# A nanobody against thioredoxin, one edit at a time

Our target is thioredoxin: MAIEATPANFDEQLGGPMTLVDFWADWCGPCKIMAPVLEQLEQEFGDRIKFVQFDVEQSETIPQRYKVMSIPSLVLFKDGVAKEKVTGIYPKEKLAHYLNRKLAEEK

Our starting nanobody is: QVQLVESGGGLVQPGGSLRLSCAASRSVSSFLRVGWYRQAPGKERESVASHVIGRAAKYADSVKGRFTISRDNAKNTVYLQMNSLKPEDTAVYYCTTWDRYTGRLSWGQGTQVTVSS

Residues are numbered sequentially along each chain, without an antibody numbering scheme. All structures here are computed, and the effect of each edit is inferred from a prediction rather than measured.

The site on the target includes a loop carrying Asp26, Trp27 and Cys28, a helical stretch with Glu57, Glu60 and Gln64, and another loop running through Met69, Ser70 and Ile71. The nanobody reaches the first loop with all three CDRs, meets the helical stretch with CDR1 and its framework, and lays CDR3 along the second loop. We compare each step with the baseline, the best design so far.

## Around the target's Trp27 and Ile71

We begin in CDR3 with threonine in place of Gly103, which is expected to reduce affinity sharply. In the baseline, this glycine makes a backbone-to-backbone hydrogen bond with the target's Ile71. With threonine, the nanobody has no reliable predicted placement. Threonine branches right beside the backbone, so it may disfavor the shape that this bond needs. We keep glycine.

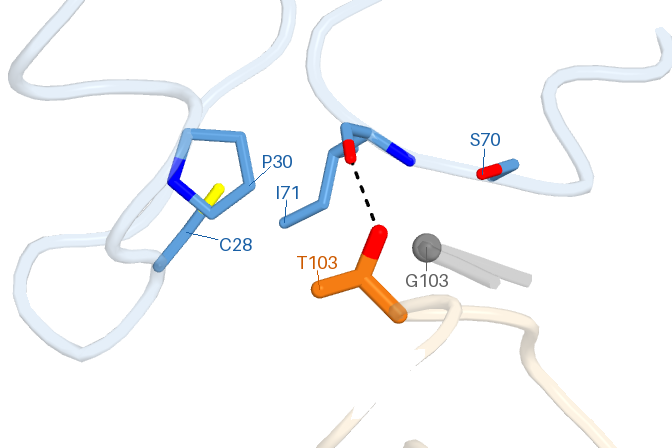
Threonine in place of Gly103 near the target's Pro30 and Ile71, with the old side chain gray, the new one orange and target residues blue, as in all the close-ups. Here and below, any dashes link polar atoms that lie close in one sampled model; the text goes by what most predictions agree on, which may be fewer bonds.

Next comes tryptophan in place of Leu32, in CDR1, and predicted affinity falls a long way. Leucine rests against the target's Trp27, whereas the variant yields no trustworthy complex. Two indole rings can pack well together, but this spot may lack room for a second one. The baseline stands.

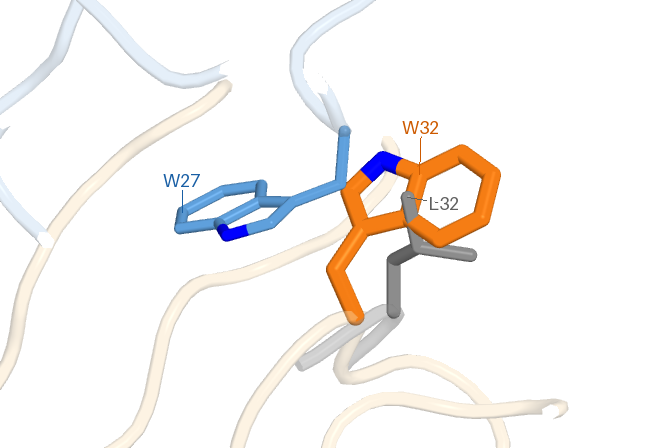
Tryptophan in place of Leu32, beside the target's Trp27.

Now we take two edits together: isoleucine in place of Val28 in CDR1, and tyrosine in place of Trp98 in CDR3. The pair is expected to enhance affinity. The binder's position 28 has no lasting contact with the target before or after. At 98, tryptophan lies against the target's Trp27, Cys28 and Ile71, and tyrosine keeps Trp27 and Ile71. The smaller ring may fit more comfortably, but neither edit is tested alone, so we cannot assign the credit. Both enter the baseline.

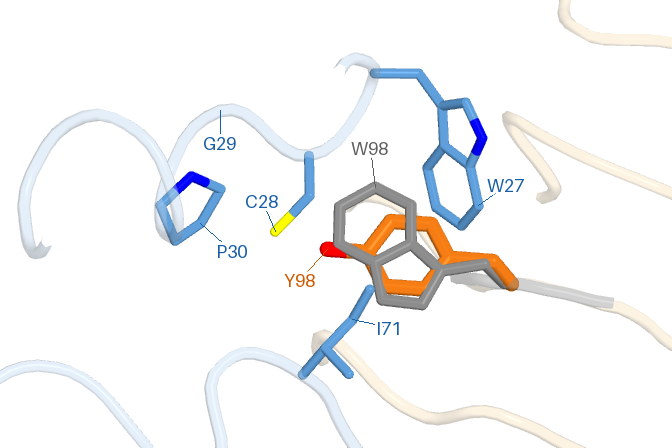
Tyrosine in place of Trp98, with the target's Trp27, Cys28 and Ile71.

With phenylalanine in place of Leu32, we expect a large reduction in affinity. Leucine's packing against the target's Trp27 disappears, and the ring finds no steady partner. Farther away, the framework's Tyr37 and Arg45 lose their hydrogen bonds to the target's Gln64, which suggests that the whole nanobody shifts. Both aromatics tried here seem to fit poorly, and leucine stays.

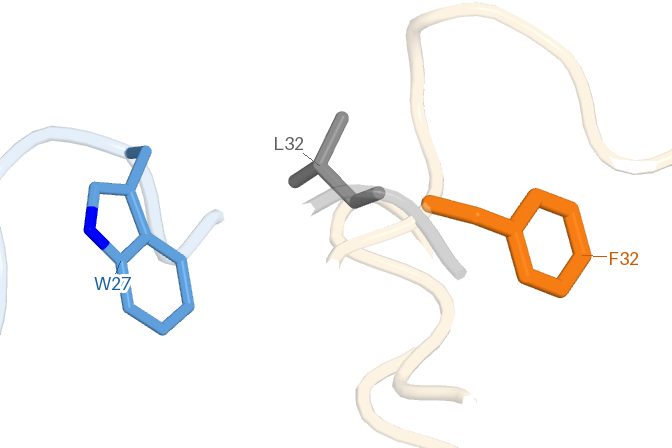
Phenylalanine in place of Leu32, next to the target's Trp27.

Back in CDR3, methionine in place of Tyr98 is also expected to reduce affinity greatly. Tyrosine spans the target's Trp27 and Ile71; with methionine, the predicted arrangement becomes uncertain. Methionine is hydrophobic, but a flexible chain is probably a poor substitute for a broad, rigid ring. We retain tyrosine.

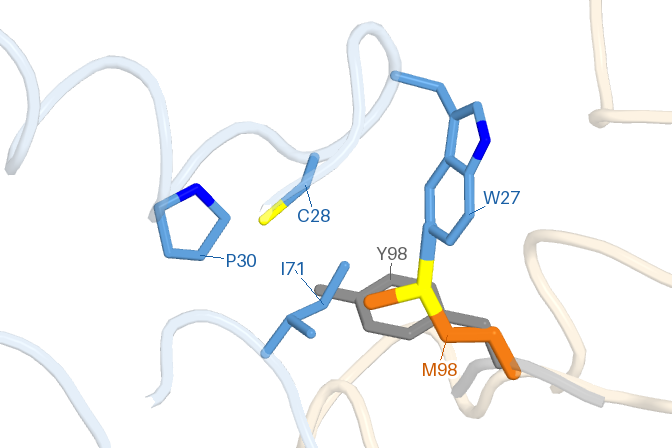
Methionine in place of Tyr98, near the target's Trp27 and Ile71.

## From the target's Asp26 across to CDR3

In CDR2, lysine in place of Arg55 lowers the expected affinity. Arginine forms a salt bridge with the target's Asp26, while lysine holds no consistent contact. The charge is unchanged, so the likely difference is arginine's longer reach and its flat guanidinium group, which pairs well with a carboxylate. Arginine remains.

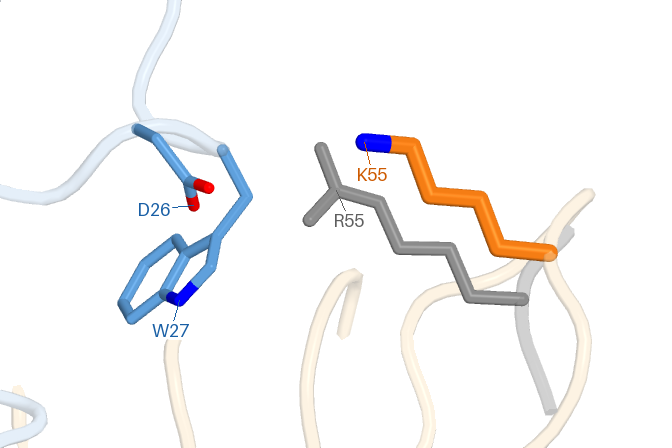
Lysine in place of Arg55, with the target's Asp26 and Trp27.

The next step combines methionine in place of Tyr98 with leucine in place of Gly103, and the expected loss of affinity is large. The baseline's packing at 98 and its backbone bond from 103 to the target's Ile71 give way to a complex that cannot be placed with confidence. Methionine alone has already had this effect, so we learn little about leucine. We set the pair aside.

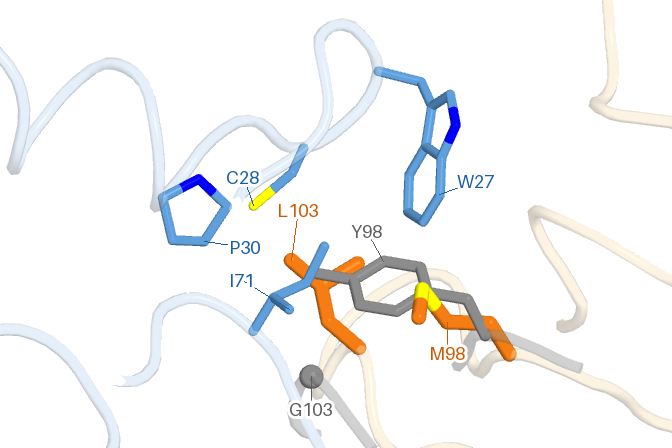
Methionine in place of Tyr98 and leucine in place of Gly103, with the target's Trp27, Pro30 and Ile71.

Another pair, isoleucine in place of Arg55 and proline in place of Thr96 in CDR3, is expected to reduce affinity severely. Beforehand, arginine pairs with the target's Asp26 and threonine only grazes Glu60; afterwards, no dependable binding mode emerges. Isoleucine cannot make a salt bridge, and proline could distort the base of CDR3. Either or both may be responsible, and neither is kept.

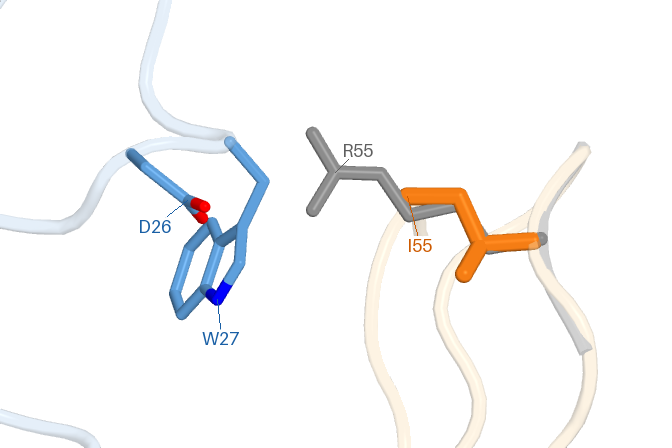
Isoleucine in place of Arg55, near the target's Asp26 and Trp27, with the variant laid onto the earlier design's pose.

## CDR3 along the target's Met69 to Ile71

What about isoleucine in place of Tyr98? Predicted affinity drops steeply. Where tyrosine covers the target's Trp27 and Ile71, isoleucine leaves the docking unresolved. Taken with methionine, this suggests that hydrophobicity alone is not enough at this position. The baseline is unchanged.

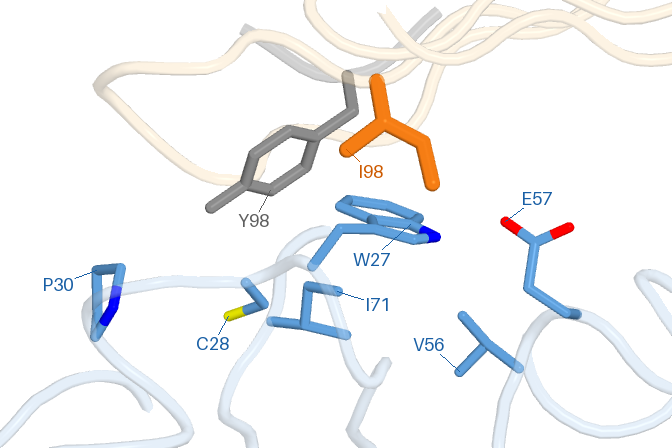
Isoleucine in place of Tyr98, among the target's Trp27, Val56 and Ile71.

Leucine in place of Gly103, this time by itself, is expected to enhance affinity. The backbone bond to the target's Ile71 survives, and the new side chain settles against Pro30, a nonpolar surface that glycine leaves unused. The binder's Tyr98 also gains a hydrogen bond to the Ile71 backbone. Unlike threonine, leucine branches farther from the backbone, which may let it add packing without straining the loop. Leu103 joins the baseline, and we see how a useful edit can be hidden by its partner.

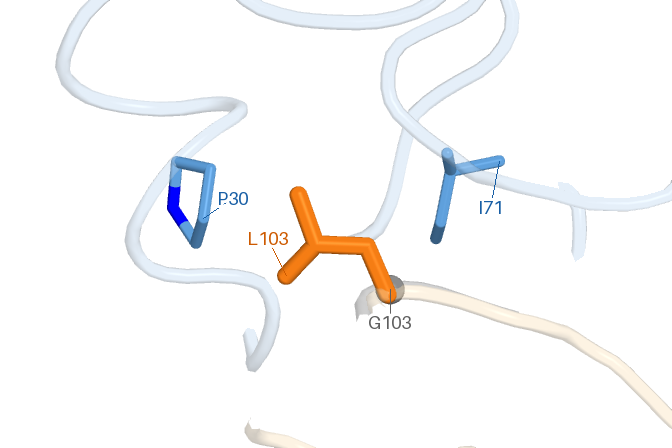
Leucine in place of Gly103, with the target's Pro30 and Ile71.

On this baseline, histidine in place of Tyr98 brings a major reduction in expected affinity. Tyrosine now supplies both packing against the target's Trp27 and Ile71 and that hydrogen bond, while histidine gives no convincing complex. It is aromatic, but probably too small and polar for this surface. Tyrosine stays.

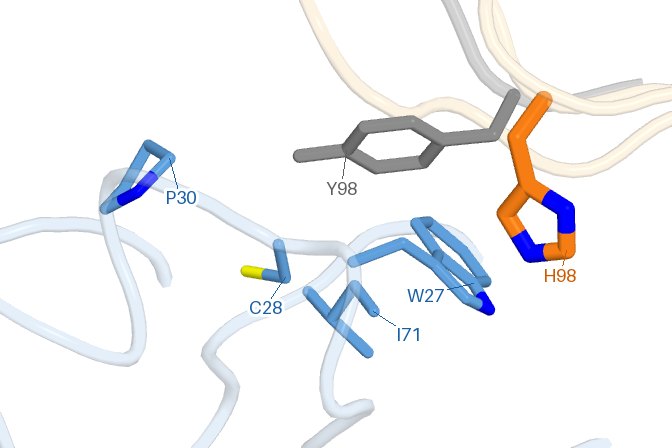
Histidine in place of Tyr98, near the target's Trp27 and Ile71.

Tyrosine in place of Leu103 is expected to leave affinity about the same. Both residues lean on the target's Pro30 and preserve the backbone bond to Ile71. There appears to be room for a ring, though no benefit from it, so we continue with leucine.

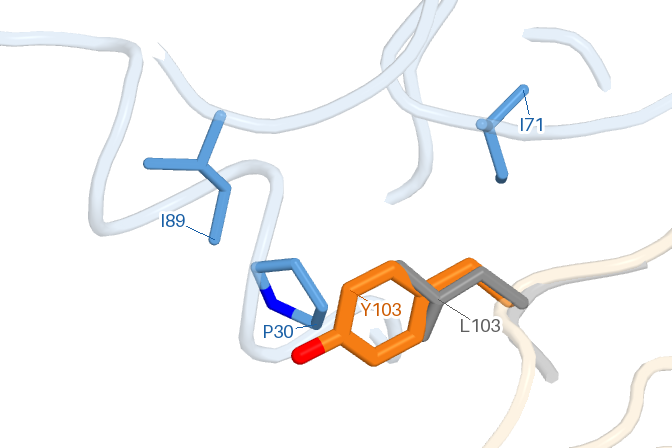
Tyrosine in place of Leu103, with the target's Pro30, Ile71 and Ile89.

Farther along CDR3, histidine in place of Leu105 is expected to reduce affinity drastically. Leucine makes a backbone-to-backbone hydrogen bond with the target's Met69 and sits against Ser70. With histidine, the prediction settles on no clear orientation. Histidine could in principle make the same backbone bond, so its polar ring is the likelier problem. We keep leucine.

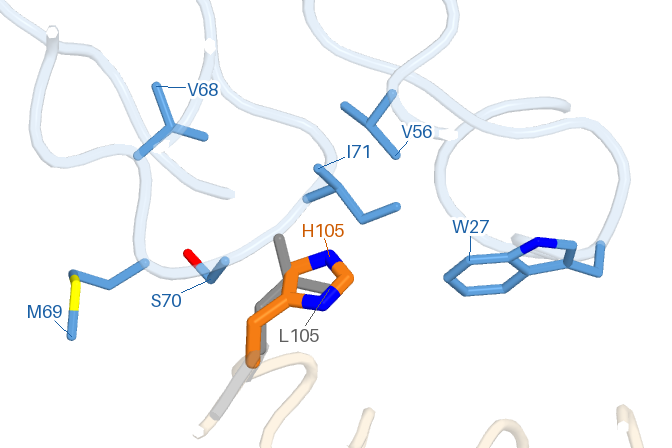
Histidine in place of Leu105, beside the target's Met69, Ser70 and Ile71.

## Facing the target's Glu57 and Glu60

In CDR1, glutamate in place of Arg33 causes a steep fall in predicted affinity. Arginine lies against the target's Trp27 and forms a salt bridge with Glu57; the glutamate variant has no credible placement. A negative charge here would face both Glu57 and Glu60, so repulsion is a reasonable explanation. The edit is dropped.

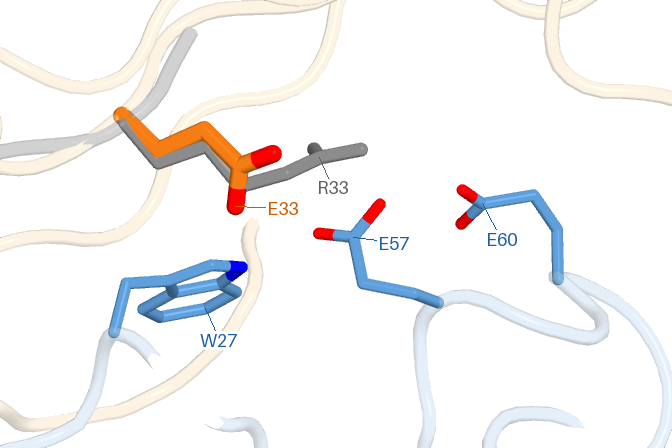
Glutamate in place of Arg33, near the target's Trp27, Glu57 and Glu60, with the variant laid onto the earlier design's pose.

Phenylalanine in place of Arg33 is expected to enhance affinity. The salt bridge goes, but the ring lies against both Trp27 and Glu57 of the target. The framework contacts rearrange too: Tyr37 now touches Glu57 and hydrogen-bonds to its backbone, and Arg45 forms a salt bridge with Glu60. Both give up their bonds to Gln64, and the binder's Leu105 no longer rests on Ser70. The new packing and pairings apparently outweigh these losses, so position 33 need not be positive. Phe33 enters the baseline.

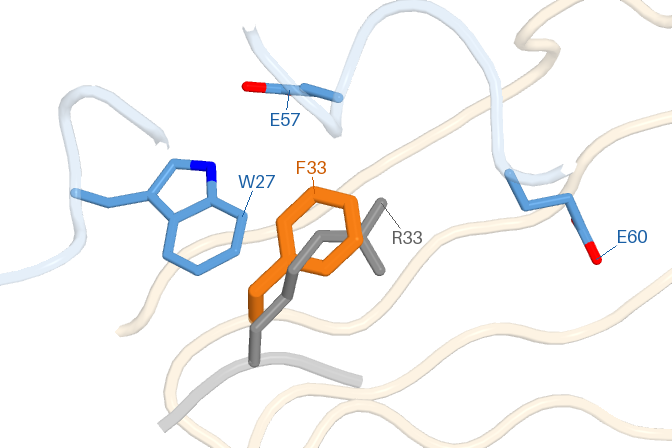
Phenylalanine in place of Arg33, with the target's Trp27, Glu57 and Glu60.

In CDR2, tyrosine in place of Ser50 is expected to reduce affinity a great deal. Serine hydrogen-bonds to the target's Glu57, and with tyrosine the modelled complex is no longer reliable. Tyrosine also has a hydroxyl, but carries it much farther out, on a ring that probably crowds the interface. Serine is retained.

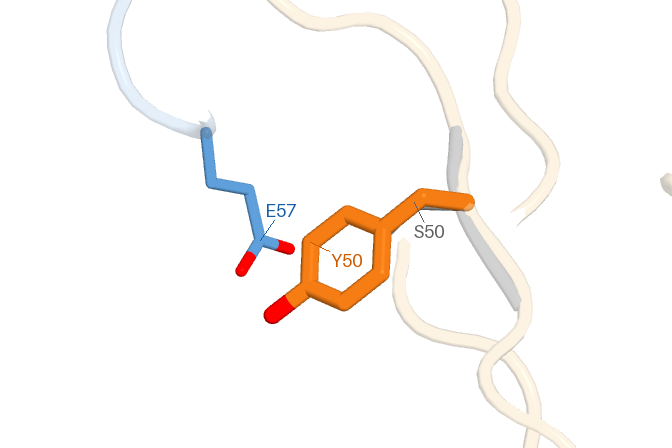
Tyrosine in place of Ser50, near the target's Glu57, with the variant laid onto the earlier design's pose.

## The whole interface

The best design carries Ile28, Phe33, Tyr98 and Leu103. Its interface is predicted with confidence, and its expected affinity is far above that of the starting nanobody.

Its sequence is: QVQLVESGGGLVQPGGSLRLSCAASRSISSFLFVGWYRQAPGKERESVASHVIGRAAKYADSVKGRFTISRDNAKNTVYLQMNSLKPEDTAVYYCTTYDRYTLRLSWGQGTQVTVSS

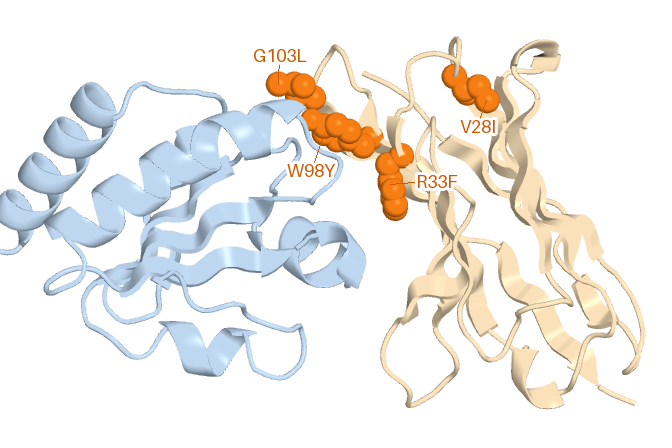
The final complex, with the target pale blue, the nanobody pale orange and the side chains that differ from the start as orange spheres.

So what does this target want? The predictions favor nonpolar packing around its Trp27, supplied by the binder's Leu32, Phe33, Val52 and Tyr98. Position 32 does best with leucine, and position 98 with a large aromatic that also reaches the target's Ile71. They favor backbone bonds from the binder's 103 and 105 to the target's Ile71 and Met69, with leucine kept at 105 and leucine or tyrosine at 103 to cover Pro30.

The target's acidic residues are met by polar partners: Arg55 for Asp26, the small Ser50 and Lys58 for Glu57, and Arg45 and Thr96 for Glu60. The framework's Tyr37 and Trp107 add packing along that side, although no framework position is tested by an edit.

On the binder, the predictions argue against large aromatics at 32, glutamate at 33, tyrosine at 50, lysine at 55, methionine, isoleucine or histidine at 98, threonine at 103 and histidine at 105.